User: One face of the Ras-associating domain of mouse afadin mixes charged side chains with aromatic and aliphatic ones along exposed strands. How can an antibody Fv cover it while compensating polar groups for the water they lose?

Target: FHGVMRFYFQDKAAGNFATKCIRVSSTATTQDVIETLAEKFRPDMRMLSSPKYSLYEVHVSGERRLDIDEKPLVVQLNWNKDDREGRFVLKNEND

Starting Fv: VH: QITLKESGPTLVKPTQTLTLTCTFSGFPQLTEYERISWIRQPPGKALEWLASIDIDDGKYYNPSLKSRLTVTKDTSKNQVVLTMTNMDPVDTATYYCARRDFGTVAYWGQGTLVTVSS VL: DIQMTQSPSSLSTSVGDRVTITCRASQDIDENFAWYQQKPGKAPKLLIYDADILRSGVASRFSGSGSGTDFTFTISSLQPEDVATYFCQQSGAYPPTFGQGTKLEIK

Modelled complex:
């Protein structure tokens, strides 16, 4: 099955985070999602040498980096129903 | 509870430097997702973002005002300080301290009206 | 800078009516967009972030929609406590900018 997921990444130029929604398969891995997000959020960065991204789930209680073989849509479905503040954040690790 | 409170002068003469202090509580320190920001609103006009400061002492300024603005923080006092040079009557506004979470302004102080006149 | 153009500038309508306010960005900002409520003499209050997400604790009669350049704010059934100025904000480009507001009154 598929779901719509919302992802955030930091826009340092504005001191802001940008967000986009994408449709994600329940079988898509973290690596699949990162590849899709890199294309959608930063198509200009595909021309840069080797940006490395990681995907995090961020909650009021803390954050966790997803392993590359996890399935982010399944992770989201397992969040506590009362957690309206949970977010997925794409981070550029090349700094 | 998260609170922010602005303090400083309410009347400033033209050409003087405005210094405002934001004292905040209810969060022990910023995360990388949060910024303390200064935003002003002239009477009857739109809000204008002035400056922000992040956990890593990164400073961000509105380009149209950058030469006049300085933002600093003192984490030991839970304070952020805005300095704005060469004040003019057009700078008369309510000045807000605020916390931006993921790009949106989630928490606002009560604001302080600063009047610039002779 | 990205200009945010709100429409209408003011609106007077009856309790129970549906209210619609629009905001147009001069450039594509995806969903990097928020709506605020401001009552006279008070600080703004965030109602909706990321174009369509209702902030926790905000009444369900408020909603937002849109992506790109055109955004809509709706109150499904106007209540007396909703008298305020409403304004939009973009955070998709530097610097973040605000609309000039829509003043909402009750007839």
């Amino acid at each position: 099955f598929h779901g719509v997921m919302r992802f955030y990444f930091q826009d340092k130029a504005a001191g802001n985070f940008a967000t986009k929604c994408i449709r994600v398969s329940s079988t898509a891995t973290t690596q699949d999602v990162i590849e899709t997000l890199a294309e959608k959020f930063r198509p200009d960065m595909r021309m840069l040498s080797s940006p490395k991204y990681s995907l995090y789930e961020v909650h009021v209680s803390g954050e966790r980096r997803l392993d590359i073989d996890e399935k982010p849509l399944v992770v989201q479905l397992n969040w506590n129903k009362d957690d309206r503040e949970g977010r997925f954040v794409l981070k550029n690790e090349n700094d | 509870q998260i609170t922010l409170k602005e303090s400083g002068p309410t009347l400033v003469k033209p050409t003087q430097t405005l210094t405002l202090t934001c004292t905040f509580s209810g969060f022990p320190q910023l995360t990388e997702y949060e910024r303390i920001s200064w935003i002003r609103q002239p009477p009857g006009k739109a809000l204008e973002w002035l400056a922000s400061i992040d956990i890593d002492d990164g400073k961000y300024y509105n380009p149209s005002l950058k030469s006049r603005l300085t933002v600093t923080k003192d984490t030991s006092k839970n304070q952020v300080v805005l300095t704005m040079t060469n004040m003019d009557p057009v700078d008369t506004a309510t000045y807000y301290c605020a916390r931006r979470d993921f790009g949106t302004v989630a928490y606002w102080g009560q604001g302080t009206l600063v009047t610039v006149s002779s | 800078d990205i200009q945010m153009t709100q429409s209408p500038s003011s609106l007077s309508t009856s309790v129970g009516d549906r209210v619609t306010i629009t905001c147009r960005a001069s450039q594509d900002i995806d969903e990097n967009f928020a709506w605020y409520q401001q009552k006279p003499g008070k600080a703004p209050k965030l109602l909706i972030y990321d174009a369509d997400i209702l902030r926790s604790g905000v009444a369900s009669r408020f909603s937002g929609s849109g992506s790109g350049t055109d955004f809509t704010f709706t109150i499904s059934s106007l209540q007396p406590e909703d008298v305020a100025t409403y304004f939009c904000q973009q955070s998709g480009a530097y610097p973040p900018t605000f609309g000039q507001g829509t003043k909402l009154e009750i007839k």

Reply: That depends on where each side chain lands. The structures here are computed, and every effect on binding is a prediction drawn from them, not a measurement. Numbering runs sequentially along each chain. Binder residues carry VH or VL, and unprefixed residues are afadin's.

User: What happens with VL asparagine 32 to glutamate and VL isoleucine 53 to arginine?

Reply: VL Asn32, in CDR-L1, touches Ala18 and hydrogen-bonds to the Thr19 backbone, while VL Ile53, in CDR-L2, rests against Arg6. The pair is predicted to be tolerated, without gain, so the starting design remains the baseline. VL Glu32 keeps the same contacts. VL Arg53 hydrogen-bonds to Tyr8 and the backbones of Arg84 and Gly86, but repulsion from Arg6 and Arg87 may cancel the benefit.

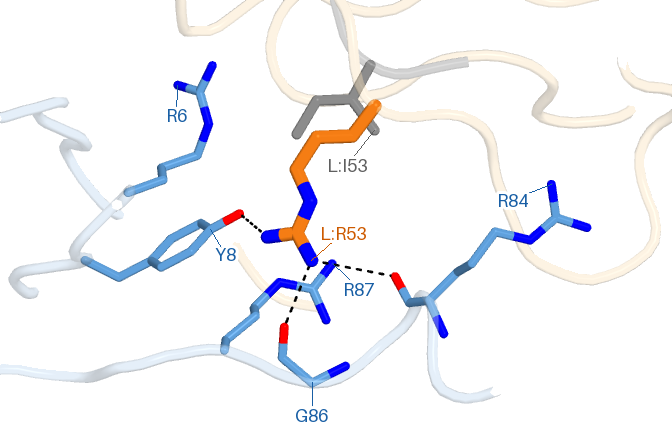
VL isoleucine 53 to arginine near Arg6, Tyr8 and Arg87, with the old side chain gray, the new one orange and target residues blue. Here and below, any dashes link polar atoms that lie close in one sampled model; the discussion ignores those that don't recur across predictions.

User: And VH glutamate 34 to glutamine, VL isoleucine 53 to threonine and VL tyrosine 94 to leucine?

Reply: VH Glu34 has no stable target contact, VL Ile53 touches Arg6, and VL Tyr94, in CDR-L3, covers Ala13 and Ala14. The predicted effect is positive, and this mutant becomes the baseline. VL Leu94 sits against Ala14 and Gly15, while neither of the other new residues engages afadin steadily. Leucine may fit these small residues better, though no single mutation can be credited.

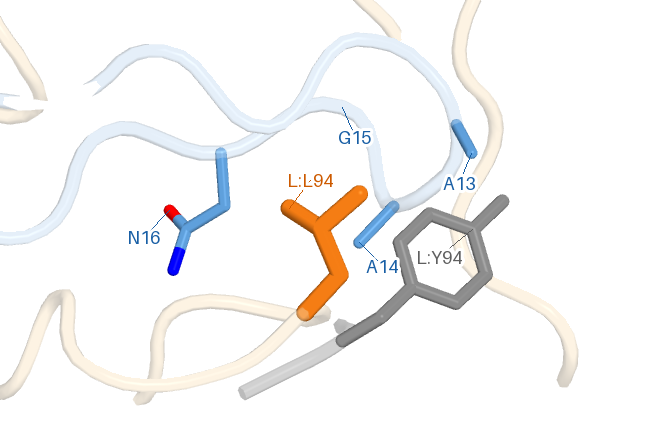
VL tyrosine 94 to leucine beside Ala13, Ala14 and Gly15.

User: What about VL asparagine 32 to leucine with VL aspartate 50 to glutamate?

Reply: VL Asn32 bonds to the Thr19 backbone. VL Asp50, in CDR-L2, hydrogen-bonds to Arg6 and Tyr8 and forms a salt bridge with Arg6. Predicted binding is weaker. VL Leu32 touches Phe17 and Thr19, and VL Glu50 stays against Arg6 and Tyr8, but those polar bonds disappear. Leucine's side chain cannot hydrogen-bond, and glutamate may be too long; either could be responsible.

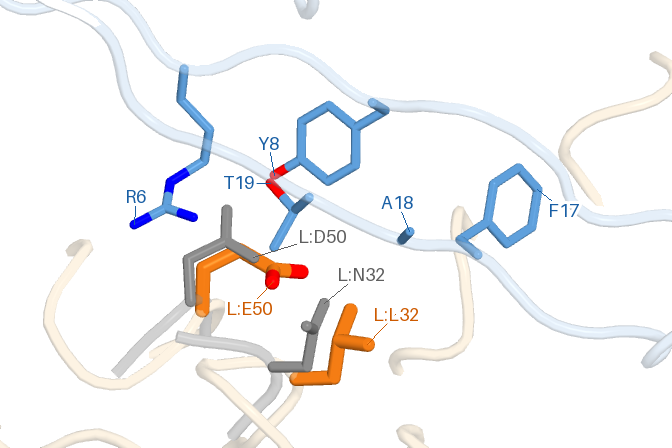
VL asparagine 32 to leucine and VL aspartate 50 to glutamate, with Arg6, Tyr8, Phe17 and Thr19.

User: How do VL glycine 92 to serine and VL alanine 93 to lysine fare?

Reply: In CDR-L3, the VL Gly92 backbone hydrogen-bonds to Asn16, which VL Ala93 only grazes. The predicted effect is neutral, so the baseline stands. Both new residues merely brush Ala14 and Asn16, probably too lightly to add much.

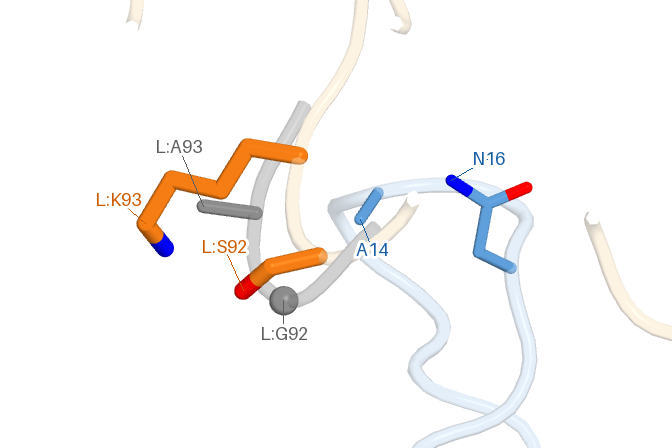
VL glycine 92 to serine and VL alanine 93 to lysine near Ala14 and Asn16.

User: And VL aspartate 50 to leucine with VL serine 91 to alanine?

Reply: VL Asp50 makes polar bonds to Arg6 and Tyr8, and the VL Ser91 backbone bonds to Asn16. This mutant is disfavored by the calculation. VL Ala91 preserves its backbone bond, whereas VL Leu50 lies against Arg6, Tyr8 and Thr19 without polar bonds. Losing aspartate is the likelier cause, though it is not isolated.

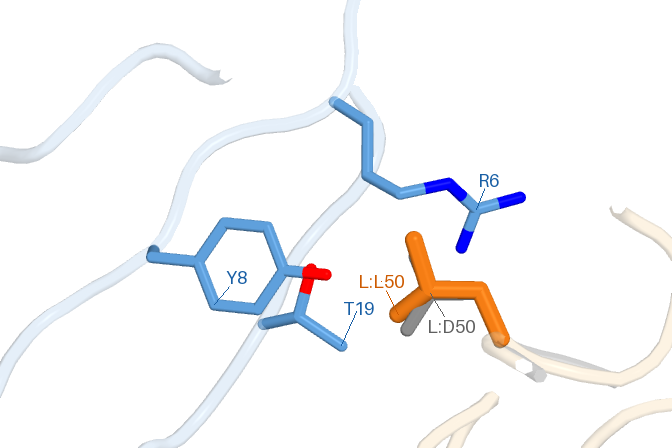
VL aspartate 50 to leucine among Arg6, Tyr8 and Thr19.

User: What does VH tyrosine 60 to glutamate do?

Reply: This CDR-H2 tyrosine lies against Gly15. The mutation is predicted to be damaging. Glutamate hardly reaches Gly15, and VH Arg35 loses its hydrogen bond to that residue's backbone. A broad ring probably covers the exposed glycine better than a carboxylate can.

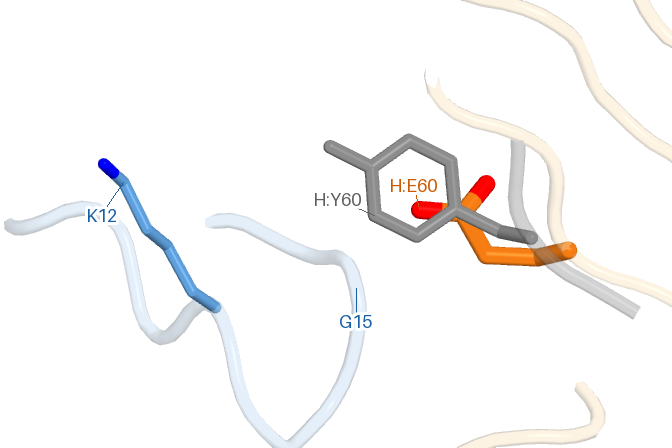
VH tyrosine 60 to glutamate near Lys12 and Gly15.

User: How about VH alanine 106 to aspartate with VL asparagine 32 to glutamine?

Reply: VH Ala106, in CDR-H3, has no lasting target contact, and VL Asn32 bonds to the Thr19 backbone. Predicted binding is slightly stronger, and both mutations enter the baseline. VL Gln32 bonds to the Phe17 backbone and touches Ala18 and Thr19. VH Asp106 finds no steady partner on afadin, but VH Asp101 gains a salt bridge to Arg87. Either the longer amide or an adjusted CDR-H3 could explain the small gain.

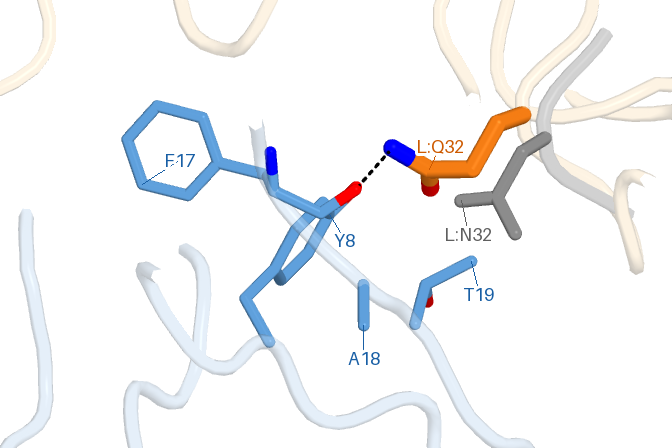
VL asparagine 32 to glutamine beside Phe17, Ala18 and Thr19.

User: And VH aspartate 101 to asparagine with VL alanine 93 to arginine?

Reply: VH Asp101 pairs with Arg87, while VL Ala93 skims Asn16. The calculation shows no clear preference, leaving the baseline unchanged. The salt bridge goes, and VL Arg93 still only skims Asn16. A new bridge between VH Asp56 and Lys12 might compensate.

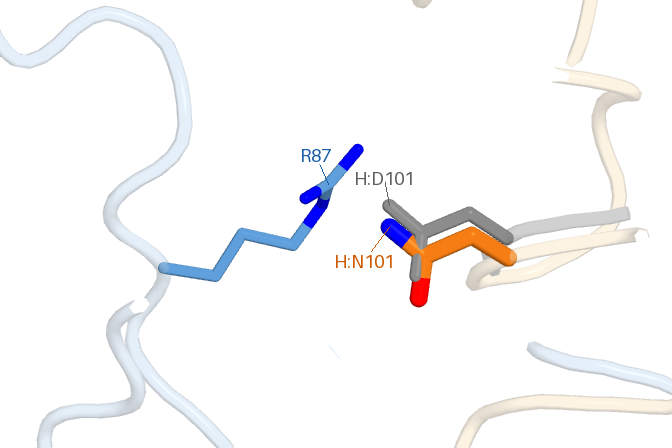
VH aspartate 101 to asparagine beside Arg87.

User: What follows from VH arginine 35 to lysine, VH aspartate 101 to leucine and VL aspartate 52 to tyrosine?

Reply: VH Arg35, in CDR-H1, bonds to the Gly15 backbone. VH Asp101 pairs with Arg87, and VL Asp52, in CDR-L2, with Arg6. The combination is predicted to be tolerated but is not carried forward. Both new VH residues nearly lose contact, while VL Tyr52 hydrogen-bonds to Arg6. Fresh CDR-H1 contacts with His59 and Val60 may offset the losses.

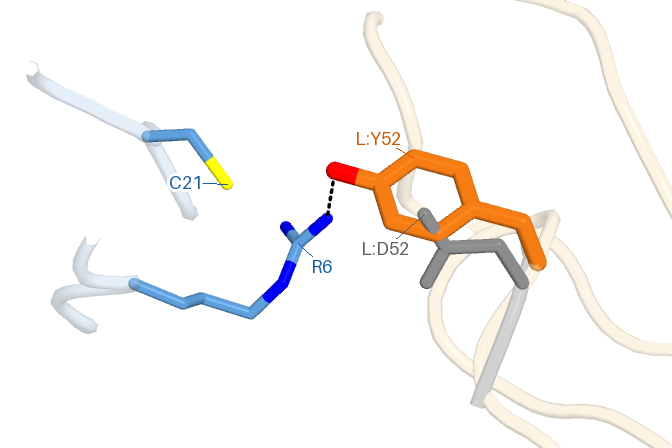
VL aspartate 52 to tyrosine near Arg6 and Cys21.

User: What if VL aspartate 52 to tyrosine accompanies VL glutamine 32 to asparagine?

Reply: VL Asp52 pairs with Arg6, and VL Gln32 contacts the strand from Phe17 to Thr19. Predicted binding is about the same, so the baseline holds. VL Asn32 recovers its Thr19 backbone bond, and VL Tyr52 bonds to Arg6. Either amide seems able to serve this strand.

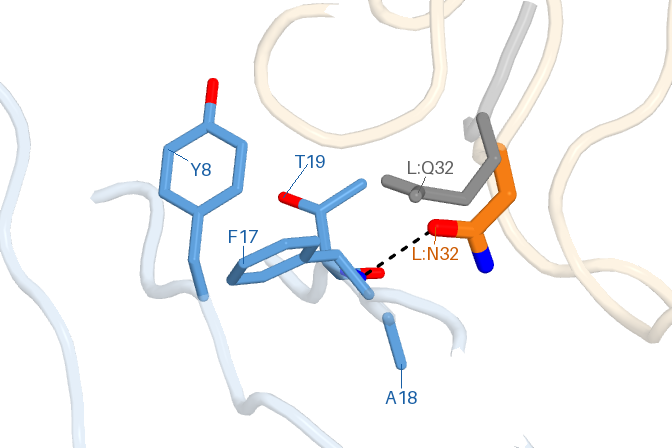
VL glutamine 32 to asparagine beside Phe17, Ala18 and Thr19.

User: And VH aspartate 101 to asparagine alone?

Reply: The aspartate forms the salt bridge to Arg87. Its replacement has a neutral predicted effect and is not kept. Asparagine scarcely meets Arg87, suggesting that this bridge contributes little overall, perhaps because pairing the charges only just repays their loss of water.

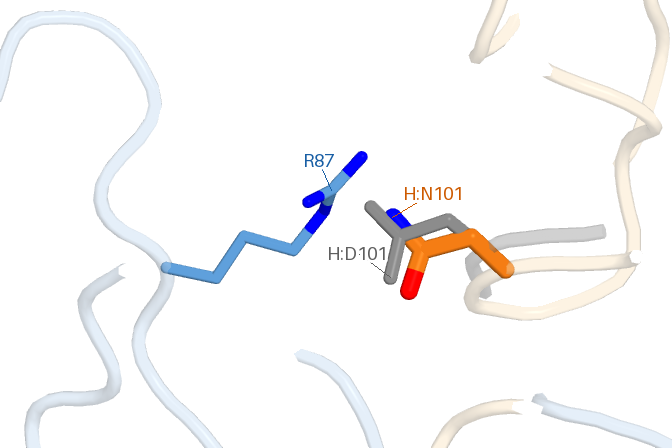
VH aspartate 101 to asparagine, shown with Arg87.

User: How about VL aspartate 52 to tyrosine with VL proline 96 to phenylalanine?

Reply: VL Asp52 pairs with Arg6, and VL Pro96, in CDR-L3, has no consistent target contact. These mutations are predicted to be tolerated, without displacing the baseline. VL Phe96 adds no steady contact, and the hydrogen bond from VL Tyr52 to Arg6 appears an adequate substitute here.

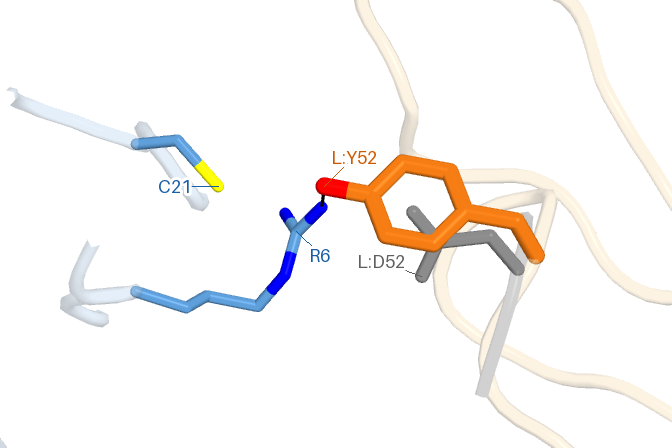
VL aspartate 52 to tyrosine, shown with Arg6 and Cys21.

User: What does VL glutamate 31 to tyrosine do?

Reply: This CDR-L1 glutamate forms a salt bridge with Arg6. The mutation is predicted to be advantageous and joins the baseline. VL Tyr31 lies across Arg6, Thr19 and Cys21, and its backbone hydrogen-bonds to Thr19. That broader fit probably outweighs losing the Arg6 salt bridges from both VL Glu31 and VL Asp50.

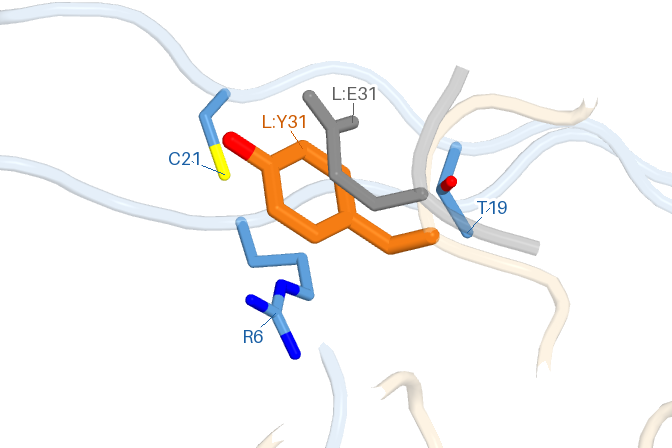
VL glutamate 31 to tyrosine among Arg6, Thr19 and Cys21.

User: And VL aspartate 30 to glycine, VL aspartate 52 to tyrosine and VL glycine 92 to serine together?

Reply: VL Asp30, in CDR-L1, pairs with Lys20, VL Asp52 pairs with Arg6, and the VL Gly92 backbone bonds to Asn16. The predicted effect is strongly negative. VL Tyr52 and VL Ser92 still hydrogen-bond to those partners, but VL Gly30 loses Lys20, and VL Tyr31 no longer rests on Thr19. Because the other mutations are tolerated in earlier combinations, suspicion falls on the new glycine, which removes a charge and may loosen the loop. No mutant tests it alone.

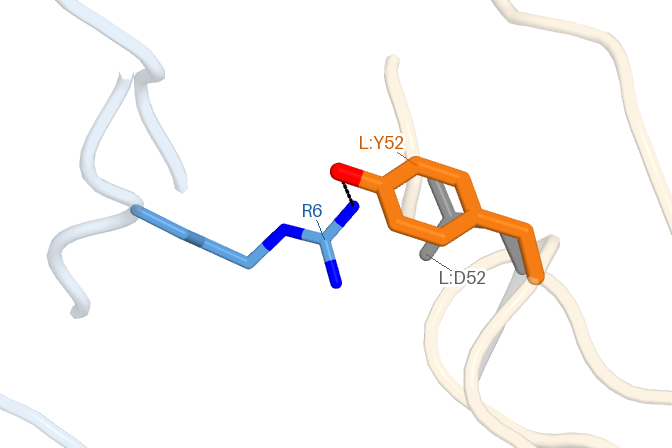
VL aspartate 52 to tyrosine beside Arg6.

User: What about VL tyrosine 31 to glutamate with VL glycine 92 to serine?

Reply: VL Tyr31 covers Arg6, Thr19 and Cys21, and VL Gly92 bonds to Asn16. Predicted binding is weaker. VL Ser92 keeps the backbone bond, while VL Glu31 regains its Arg6 salt bridge but gives up Thr19 and Cys21. This fits a preference for the ring, although serine may contribute.

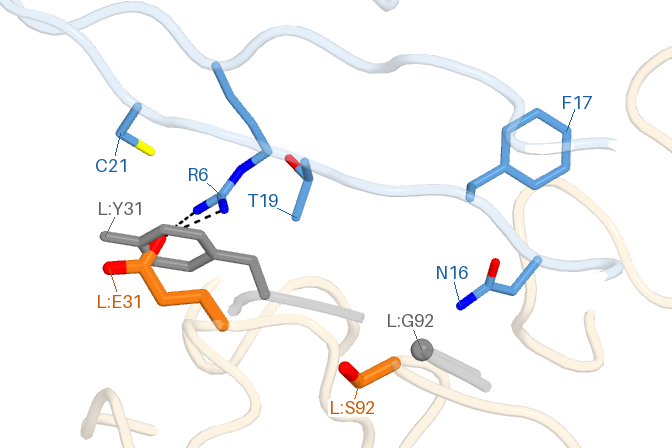
VL tyrosine 31 to glutamate and VL glycine 92 to serine, with Arg6, Asn16, Thr19 and Cys21.

User: How does VL arginine 55 to phenylalanine fare?

Reply: This CDR-L2 arginine only grazes Glu85. The calculation disfavors the mutation, so the baseline stays. Phenylalanine touches Glu85 just as lightly, and direct contacts do not explain the result. The effect may be indirect, since VL Tyr31 loses its packing against Thr19, as does VL Gln32 against Phe17.

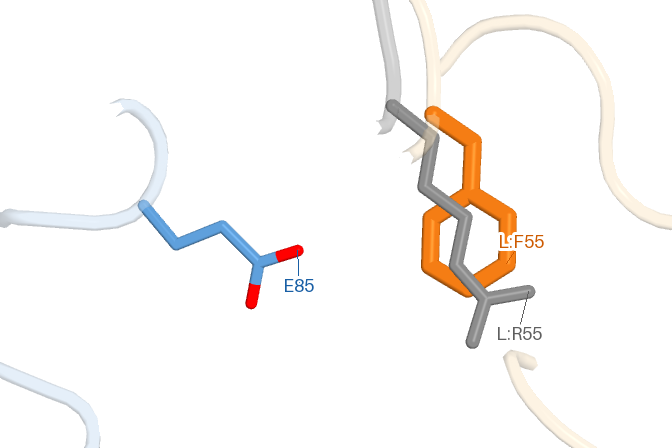
VL arginine 55 to phenylalanine near Glu85.

User: Which design comes out best overall?

Reply: It combines VH glutamate 34 to glutamine, VH alanine 106 to aspartate, VL glutamate 31 to tyrosine, VL asparagine 32 to glutamine, VL isoleucine 53 to threonine and VL tyrosine 94 to leucine. Its predicted binding is far stronger than the starting design's, with moderate confidence in the modeled interface.

Final Fv: VH: QITLKESGPTLVKPTQTLTLTCTFSGFPQLTEYQRISWIRQPPGKALEWLASIDIDDGKYYNPSLKSRLTVTKDTSKNQVVLTMTNMDPVDTATYYCARRDFGTVDYWGQGTLVTVSS VL: DIQMTQSPSSLSTSVGDRVTITCRASQDIDYQFAWYQQKPGKAPKLLIYDADTLRSGVASRFSGSGSGTDFTFTISSLQPEDVATYFCQQSGALPPTFGQGTKLEIK

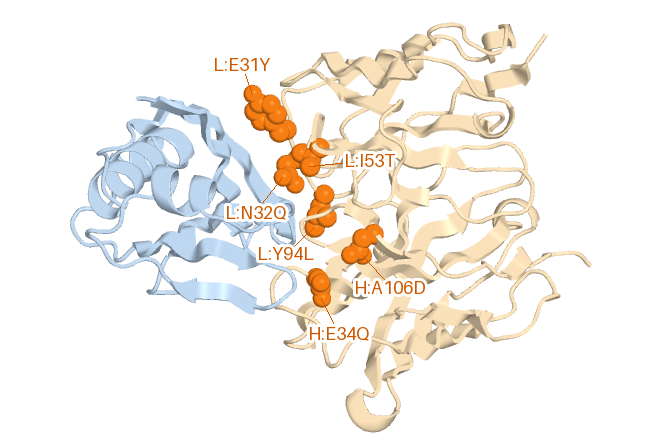
The final complex, with afadin pale blue, the binder pale orange and side chains that differ from the start as orange spheres.

User: What does this target want from a binder?

Reply: The predictions favor aromatic rings laid over its strands, with selected polar partners around them. VH Tyr33 and VH Phe102 cover Phe17, Val58 and Val89, though no mutant tests them. Single mutations support tyrosine over glutamate at VL 31, across Arg6, Thr19 and Cys21, and at VH 60, against Gly15. Combined mutations suggest, less firmly, an acid at VL 30 for Lys20, aspartate at VL 50 amid Arg6, Tyr8 and Arg87, an amide at VL 32 along the strand, and leucine at VL 94 beside Gly15.

Salt bridges appear unequal in value: the one from VH Asp101 is dispensable in the calculation, and the one from VL Asp52 is replaceable in several combinations. The predictions argue against trading the tested tyrosines for glutamate or placing phenylalanine at VL 55, and probably against glycine at VL 30 or a longer or nonpolar side chain at VL 50.